The target is an HD domain-containing protein from a Candidatus Bathyarchaeota archaeon, possibly a single domain of it: MSEIKLPSRKKCFNLMKKYNVPENILRHSLTVNKFANQLANSLIAKGELINKILVDRASLLHDIGKFKALSKGGFHEEEGYKILKKEGLNEIANIVKKHSLFSVLSENETPVTWEEKIVFYADKRVNEDKIVTLEKRINYLKKRYGKNKKILKRIKAAEPLIYQIEKELFDKINK

The starting design is a 65-residue minibinder: MKDFEEKLKDVSELFNKEGENEEVKEMLRDIFGDEGVEEALSLLRKVKEKGAKVNPNGLPYPIFI

Predicted starting complex, target first:
């Protein structure tokens, strides 16, 4: 079994600085990180096998691609994937690629592992730097993107699949 | 009426030309809503700070997806 090499938290902060993550997105990522760690701890307490360090580092780095996506064009999860692969952080890159809202609509990019589901879900429970309900987050997105029929249709298609991930997580946590 | 992609192109071009001003802020508010404008501006400011230009293709799902 190959050993997973994971960066220190200090390395993660240095990478976010290197790739020009602005302060408000850093604060968002810290809130996602805190909530993701709480979810991981709760699932571990229920007997699930979870790489806690992988959850910690991937949640910190999940938006690392936002500057590059804005400047070069593209999707921030794909640019984040490319950045993290370049840095030799393959396991984190795989989680980051799957964290987009619409990842649940793709057979190849839907979250599957606990680590992937935790990071995806924690990100959807954080609006800016505050933890919110899925209902509040999804209604916010519908309002924000409601004038774009293609985006709104995809949000509506993703919605039940995101709730399935919430149910899966909390069925385990509450048992 | 301009669709979402045309609005992103327009605001990107205006910002690349003139930087942050009230017109750019209003265009961002129209696209992303009152709460989204500050995240959009923080990214735009970072792009300008680093001497890059905003690519409108980087904005289609940018800020909270």
């Amino acid at each position: 079994m190959s050993e997973i090499k994971l960066p220190s938290r200090k390395k993660c902060f240095n990478l976010m600085k290197k790739y020009n993550v602005p302060e408000n997105i850093l604060r968002h990522s810290l809130t996602v990180n805190k909530f993701a760690n709480q979810l991981a701890n709760s699932l571990i307490a229920k007997g699930e096998l979870i790489n806690k360090i992988l959850v910690d580092r991937a949640s910190l780095l999940h938006d690392i691609g936002k500057f590059k996506a804005l400047s070069k064009g593209g999707f921030h999860e794909e640019e984040g994937y490319k950045i993290l692969k370049k840095e030799g952080l393959n396991e984190i890159a795989n989680i980051v690629k799957k964290h987009s809202l619409f990842s649940v609509l793709s057979e190849n990019e839907t979250p599957v592992t606990w680590e992937e589901k935790i990071v995806f879900y924690a990100d959807k429970r954080v609006n800016e730097d505050k933890i919110v309900t899925l209902e509040k987050r999804i209604n916010y997105l519908k309002k924000r993107y409601g004038k774009n029929k293609k985006i709104l249709k995809r949000i509506k298609a993703a919605e039940p699949l995101i709730y399935q991930i919430e149910k899966e997580l909390f069925d385990k946590i509450n048992k | 009426m301009k669709d979402f992609e045309e609005k992103l192109k327009d605001v990107s071009e205006l910002f690349n030309k003139e930087g942050e001003n009230e017109e750019v802020k209003e265009m961002l508010r129209d696209i992303f809503g009152d709460e989204g404008v500050e995240e959009a501006l923080s990214l735009l400011r970072k792009v300008k700070e680093k001497g890059a230009k905003v690519n409108p293709n980087g904005l289609p799902y940018p800020i909270f997806i």

The site is mostly helical and rich in lysine and arginine. The binder's third helix lies against the target's P22, I25, K66, F67 and L70, while its first two helices meet the stretch from R144 to N148. Its C-terminal loop runs past the target's L70 and F75 toward L101 and F102. Every structure and outcome here comes from computation, with no laboratory measurement behind it. Each mutant is compared with the working design, the best so far.

The first mutant, D30F+V47Q+N57S, brings a large decrease in predicted affinity. In the starting design, D30 forms a salt bridge with the target's K147, V47 rests against its F67 and L70, and N57 only grazes the site. Removing a charge pair and putting a polar group on a hydrophobic patch could both hurt, but the mutant cannot be placed reliably and the edits cannot be separated.

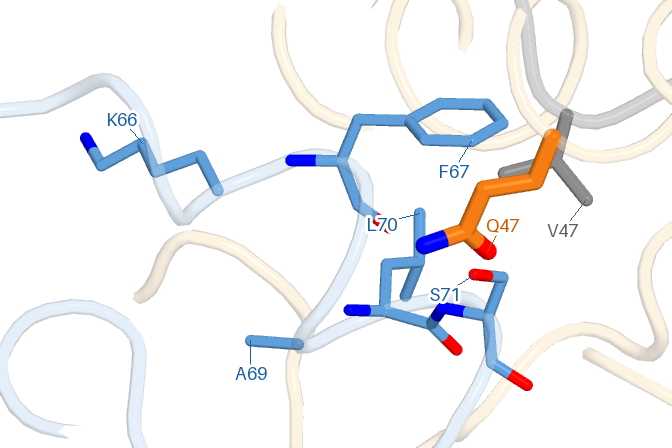
V47Q, overlaid on the earlier pose near the target's F67 and L70, with the old side chain gray, the new one orange and target residues blue. Each close-up shows one of several predicted models, with close polar atoms joined by dashes; the text goes by what most predictions agree on, which may be fewer bonds.

E39L leaves predicted affinity essentially unchanged. This third-helix glutamate pairs with the target's K66, whereas leucine leans on the target's I25. The hydrophobic contact may compensate for the salt bridge, or the bridge may be worth little. The working design keeps E39.

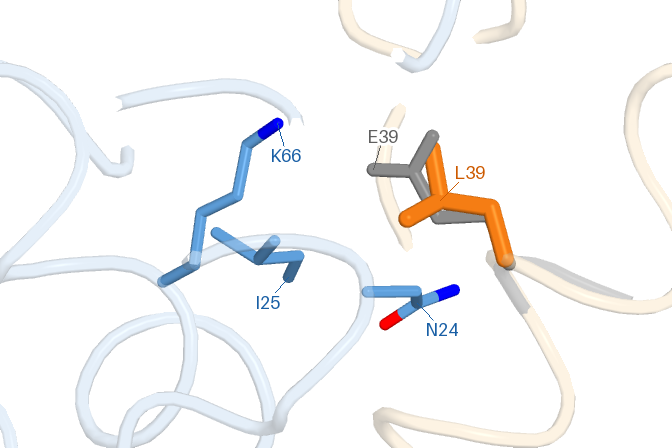
E39L beside the target's N24, I25 and K66.

K46R also makes no real difference to predicted affinity. Arginine retains the lysine's packing against the target's N20, P22 and F67, and adds hydrogen bonds to the backbone of N20 and V21. Such bonds may only replace ones made with water, and the edit is not kept.

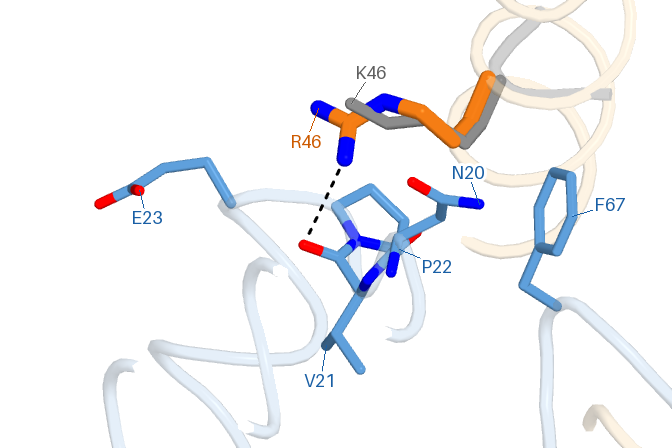
K46R with the target's N20, V21, P22 and F67.

With E39K, predicted affinity decreases sharply, and no dependable bound structure emerges. Since leucine is tolerated here, losing the salt bridge is unlikely to be the whole cause. More plausibly, the new positive charge is repelled by the target's K66.

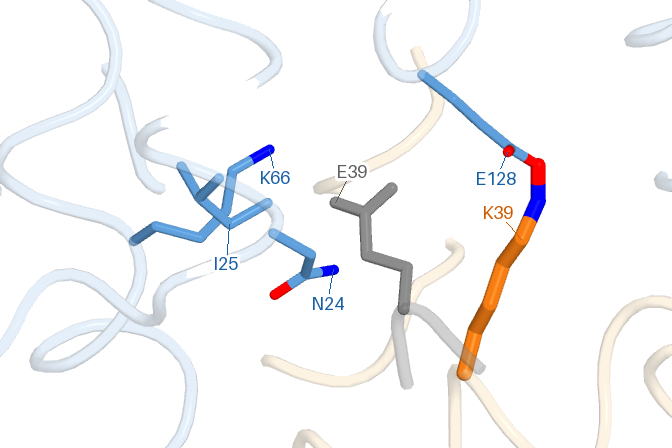
E39K near the target's I25, K66 and E128.

P62L+I63L+I65S increases predicted affinity and becomes the working design. The binder's tail rearranges. Where P62 made little contact, L62 lies against the target's L70 and hydrogen-bonds through its backbone to K66 and Y145. L63 settles on the target's R144 and Y145. The terminal residue leaves the target's L101 and F102 and, as serine, hydrogen-bonds to H28, D123 and R137. A small hydroxyl seems suited to that polar pocket, though the gain belongs to the edits together. The binder's E39 loses its salt bridge along the way.

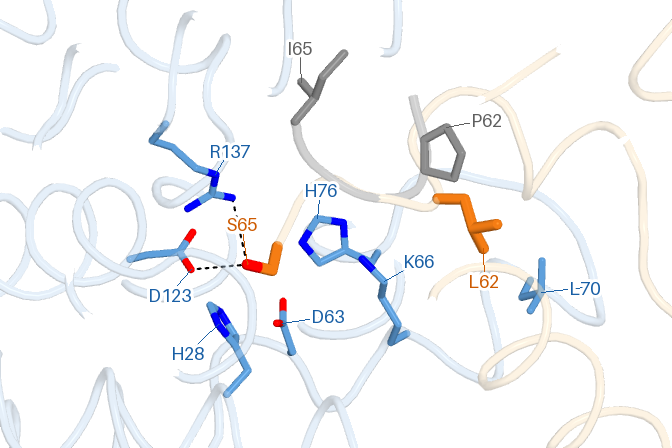
I65S and P62L among the target's H28, K66, L70, D123 and R137, with the old binder overlaid on the new pose.

Predicted affinity decreases steeply for I31T+E35P+L44I. Proline removes the salt bridge from E35 to the target's K143 and sits against Y140 instead. I44 largely loses the leucine's contact with the target's L70, while position 31 stays peripheral. Proline may also distort the third helix, but no single edit can be blamed.

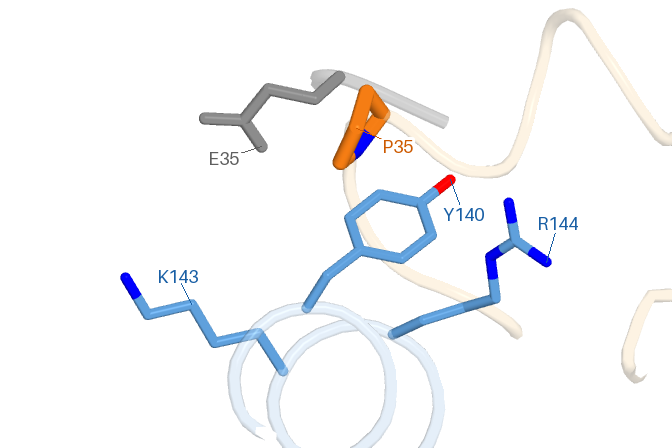
E35P beside the target's Y140, K143 and R144.

N55Y+L63V+S65H produces a large decrease in predicted affinity. Y55 keeps the backbone bond to the target's L70 but loses the asparagine's bond to K72. The shorter V63 no longer reaches the target's R144 and Y145. H65 still bonds to the target's D123 but gives up H28 and R137, perhaps because its ring is too bulky for the serine's place.

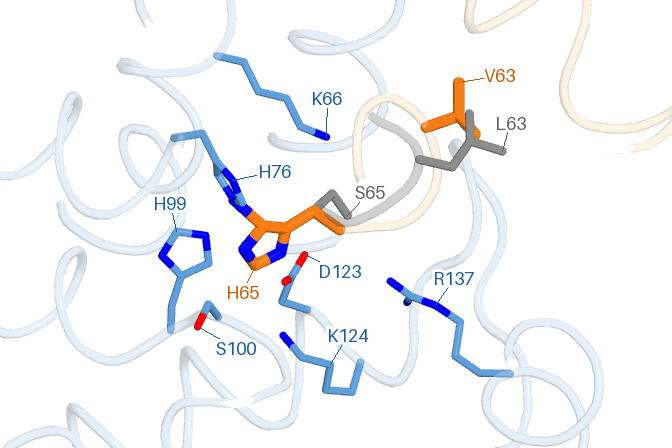
S65H and L63V with the target's K66, H76, D123 and R137.

L62W decreases predicted affinity. Tryptophan lies against the target's K66, but the leucine's contact with L70 and its backbone bonds to K66 and Y145 disappear. The binder's D30 also loses the target's K147. The large ring probably pushes the tail out of position.

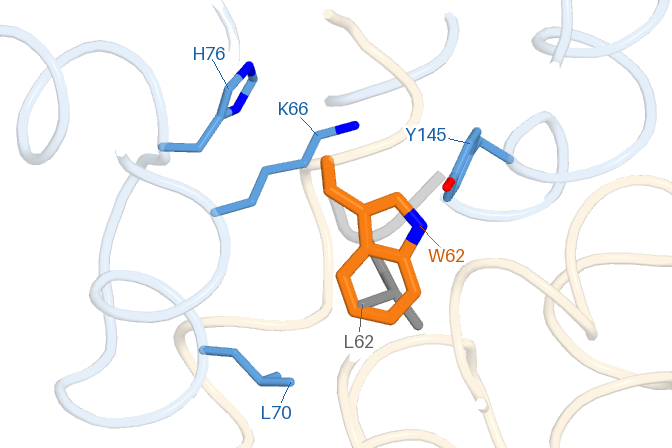
L62W among the target's K66, L70, H76 and Y145.

For G58S, predicted affinity decreases greatly. The loop glycine only brushes the target, whereas serine hydrogen-bonds to the backbone of the target's A69 and G74. Elsewhere, the binder's F4 loses the target's I151. The new bonds do not explain the result; the loop may need a backbone conformation that glycine adopts most easily.

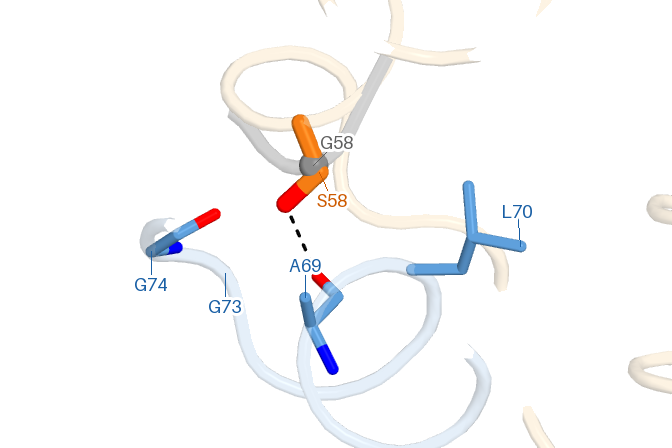
G58S next to the target's A69, L70, G73 and G74.

G36S gives a large increase in predicted affinity and is carried forward. This glycine, in the third helix, scarcely reaches the target's R144, while serine hydrogen-bonds to it. The binder's V47 also gains contact with the target's S71. The hydroxyl appears to fill a small gap, and replacing a flexible glycine may steady the helix.

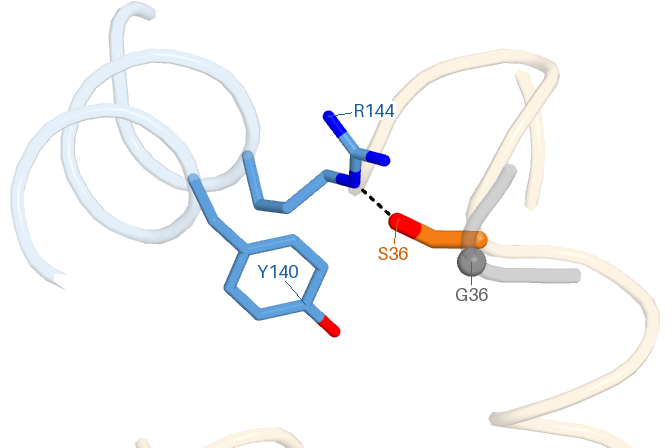
G36S with the target's Y140 and R144.

P60I lowers predicted affinity. Both residues make a backbone hydrogen bond to the target's Y145, so the direct contact offers no explanation. However, the binder's N57 loses its backbone bond to the target's G74, and E35 loses its salt bridge to R144. Proline's rigidity may help hold the loop in shape.

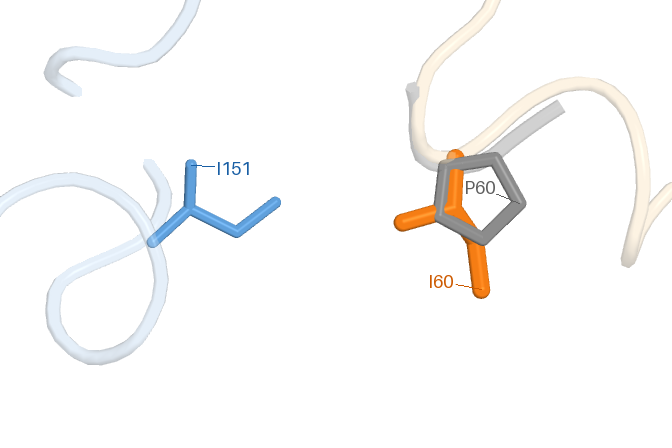
P60I near the target's I151.

Predicted affinity also decreases with F64L. In the rearranged tail, F64 nestles among the target's L101, F102, L141, Y145 and I155. Leucine keeps F102, L141 and Y145 but loses L101 and I155, and its backbone bond moves from K66 to R137. The smaller side chain probably underfills this hydrophobic pocket.

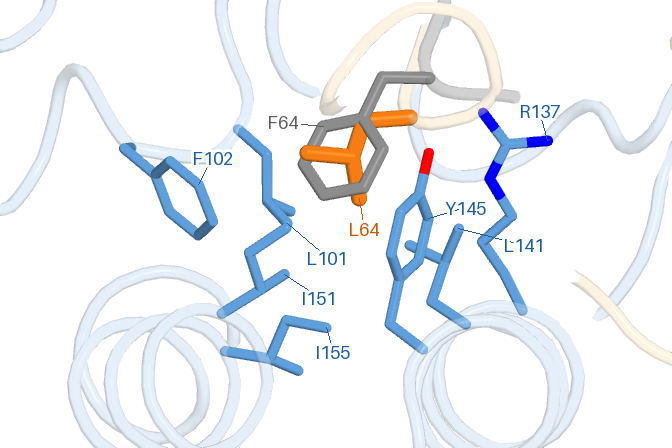
F64L among the target's L101, F102, L141, Y145 and I155.

K46Q raises predicted affinity and joins the working design. Glutamine gives up the lysine's contacts with the target's N20 and F67, stays on P22, and hydrogen-bonds to N24 and the backbone of E23. Arginine added hydrogen bonds without benefit, so the advantage may lie in these particular partners or in shedding positive charge near a basic site.

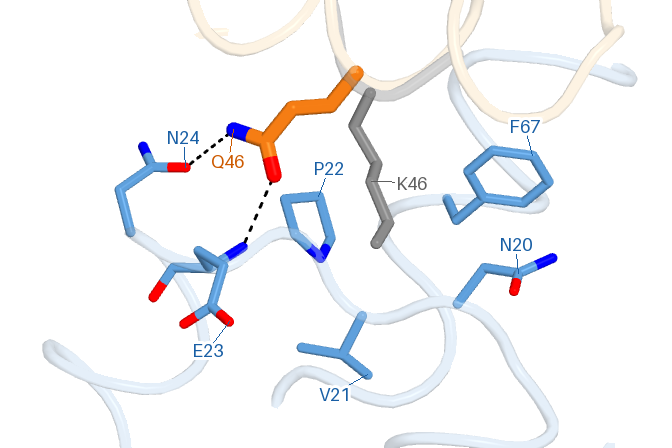
K46Q with the target's P22, E23, N24 and F67.

E35Q leaves predicted affinity about level. The glutamate forms salt bridges with the target's K143 and R144, whereas glutamine hardly meets R144. These charge pairs seem to contribute little, perhaps because water competes for them. The edit is not adopted.

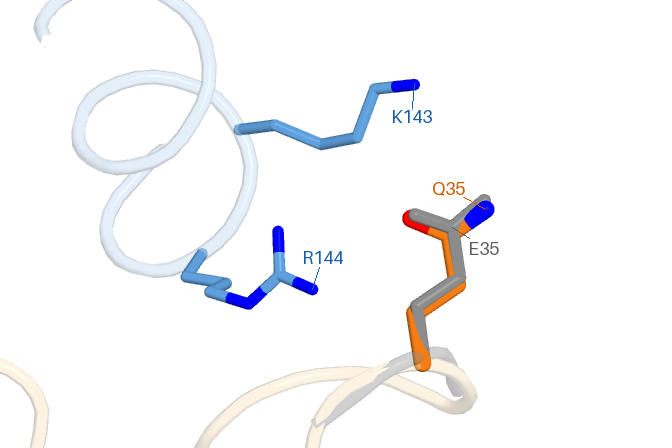
E35Q beside the target's K143 and R144.

A large decrease in predicted affinity follows S42A+Q46K+Y61F. Position 42 remains marginal, and F61 touches the target's F75, F102 and I151 just as tyrosine does. Restoring K46 forfeits the hydrogen bonds to the target's E23 and N24. That reversal probably contributes, but costs from the missing hydroxyls at 42 and 61 cannot be excluded.

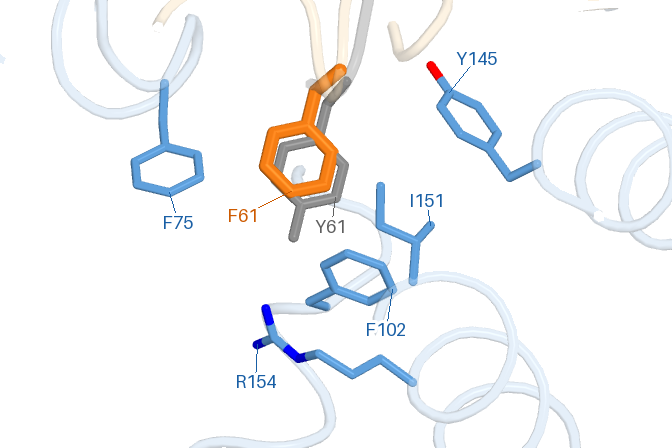
Y61F among the target's F75, F102 and I151.

F32H+L62M+S65A decreases predicted affinity. H32, in the second helix, stays on the target's Y145. M62 retains the backbone bond to the target's K66 but loses Y145 and L70. A65 still touches the target's H28, but has no hydroxyl to offer D123 and R137. The losses in the tail are plausible causes, though none is tested alone.

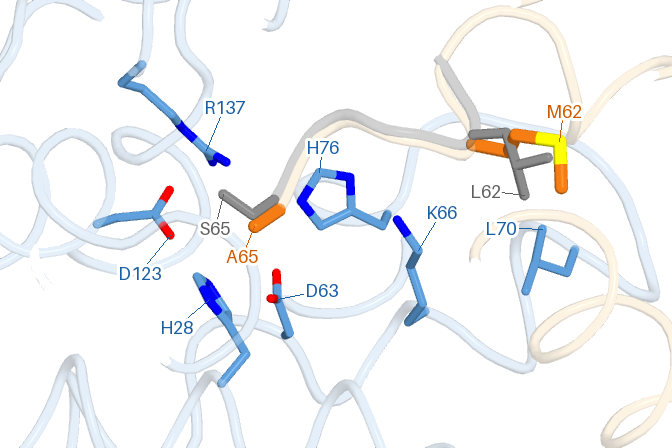
S65A and L62M with the target's H28, K66, L70, D123 and R137.

With S36N+Q46K+S65I, predicted affinity decreases by a wide margin. The longer N36 bonds to the target's Y140 instead of R144, and K46 again lacks the bonds to E23 and N24. I65 leaves the polar pocket and returns to the target's L101 and F102, where it may compete with the binder's F64. Each edit removes contacts that arrived with an earlier gain.

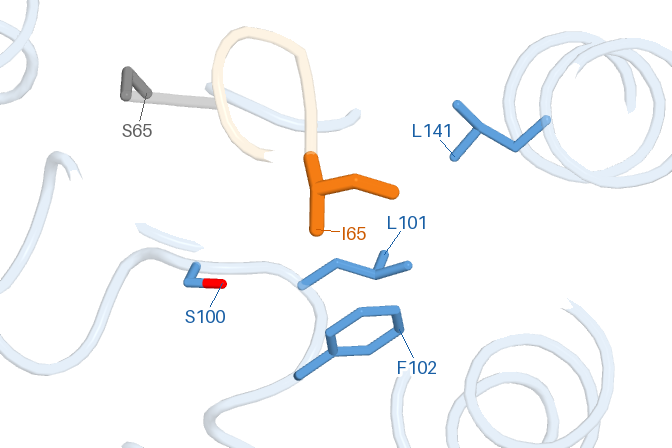
S65I near the target's L101, F102 and L141, with the old binder overlaid on the new pose.

F4V decreases predicted affinity. From the first helix, phenylalanine spans the target's Y145, N148 and I151, but valine reaches only Y145. The binder's E35 and S36 also lose their bonds to the target's R144, suggesting that the ring helps seat the neighbouring helices.

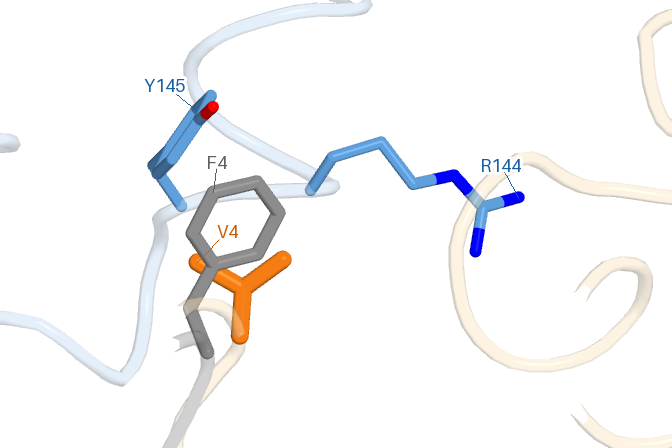
F4V beside the target's R144 and Y145, with the old binder overlaid on the new pose.

The best design overall carries G36S+K46Q+P62L+I63L+I65S. Its predicted affinity is far above that of the start, and its interface is modelled with confidence: MKDFEEKLKDVSELFNKEGENEEVKEMLRDIFGDESVEEALSLLRQVKEKGAKVNPNGLPYLLFS

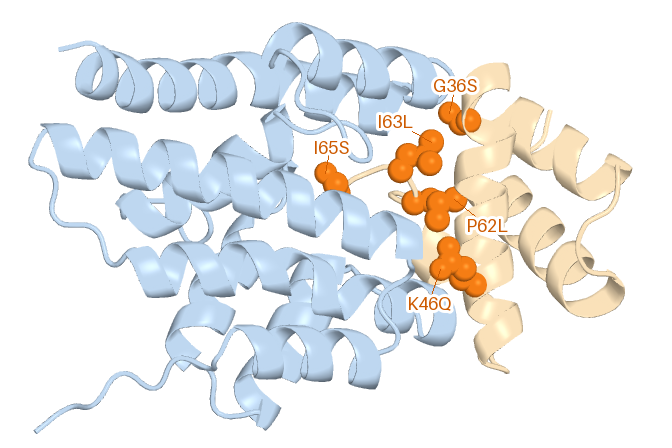
The final complex, with the target pale blue, the binder pale orange and side chains that differ from the start as orange spheres.

Against this target, the predictions favor hydrophobic anchors of the right size. The binder's F64 fills the pocket around the target's L101, F102 and I155, F4 covers Y145 and I151, and L62 meets L70. Shrinking either phenylalanine to the residues tried, or enlarging L62 to tryptophan, is disfavored. The binder's L43, V47, Y61 and L63 extend the packing, though their individual worth is untested.

The favored polar contacts come from neutral side chains: serine at binder position 36 for the target's R144, and glutamine at 46 for its E23 and N24. Serine at 65 appears to suit the target's D123 and R137, but that evidence comes only from combined edits. The salt bridges tested singly, at binder positions 35 and 39, look dispensable. Finally, the predictions argue against lysine at 39, near the target's K66, and for keeping the binder's G58 and P60, which probably shape the loop that delivers the tail to the site.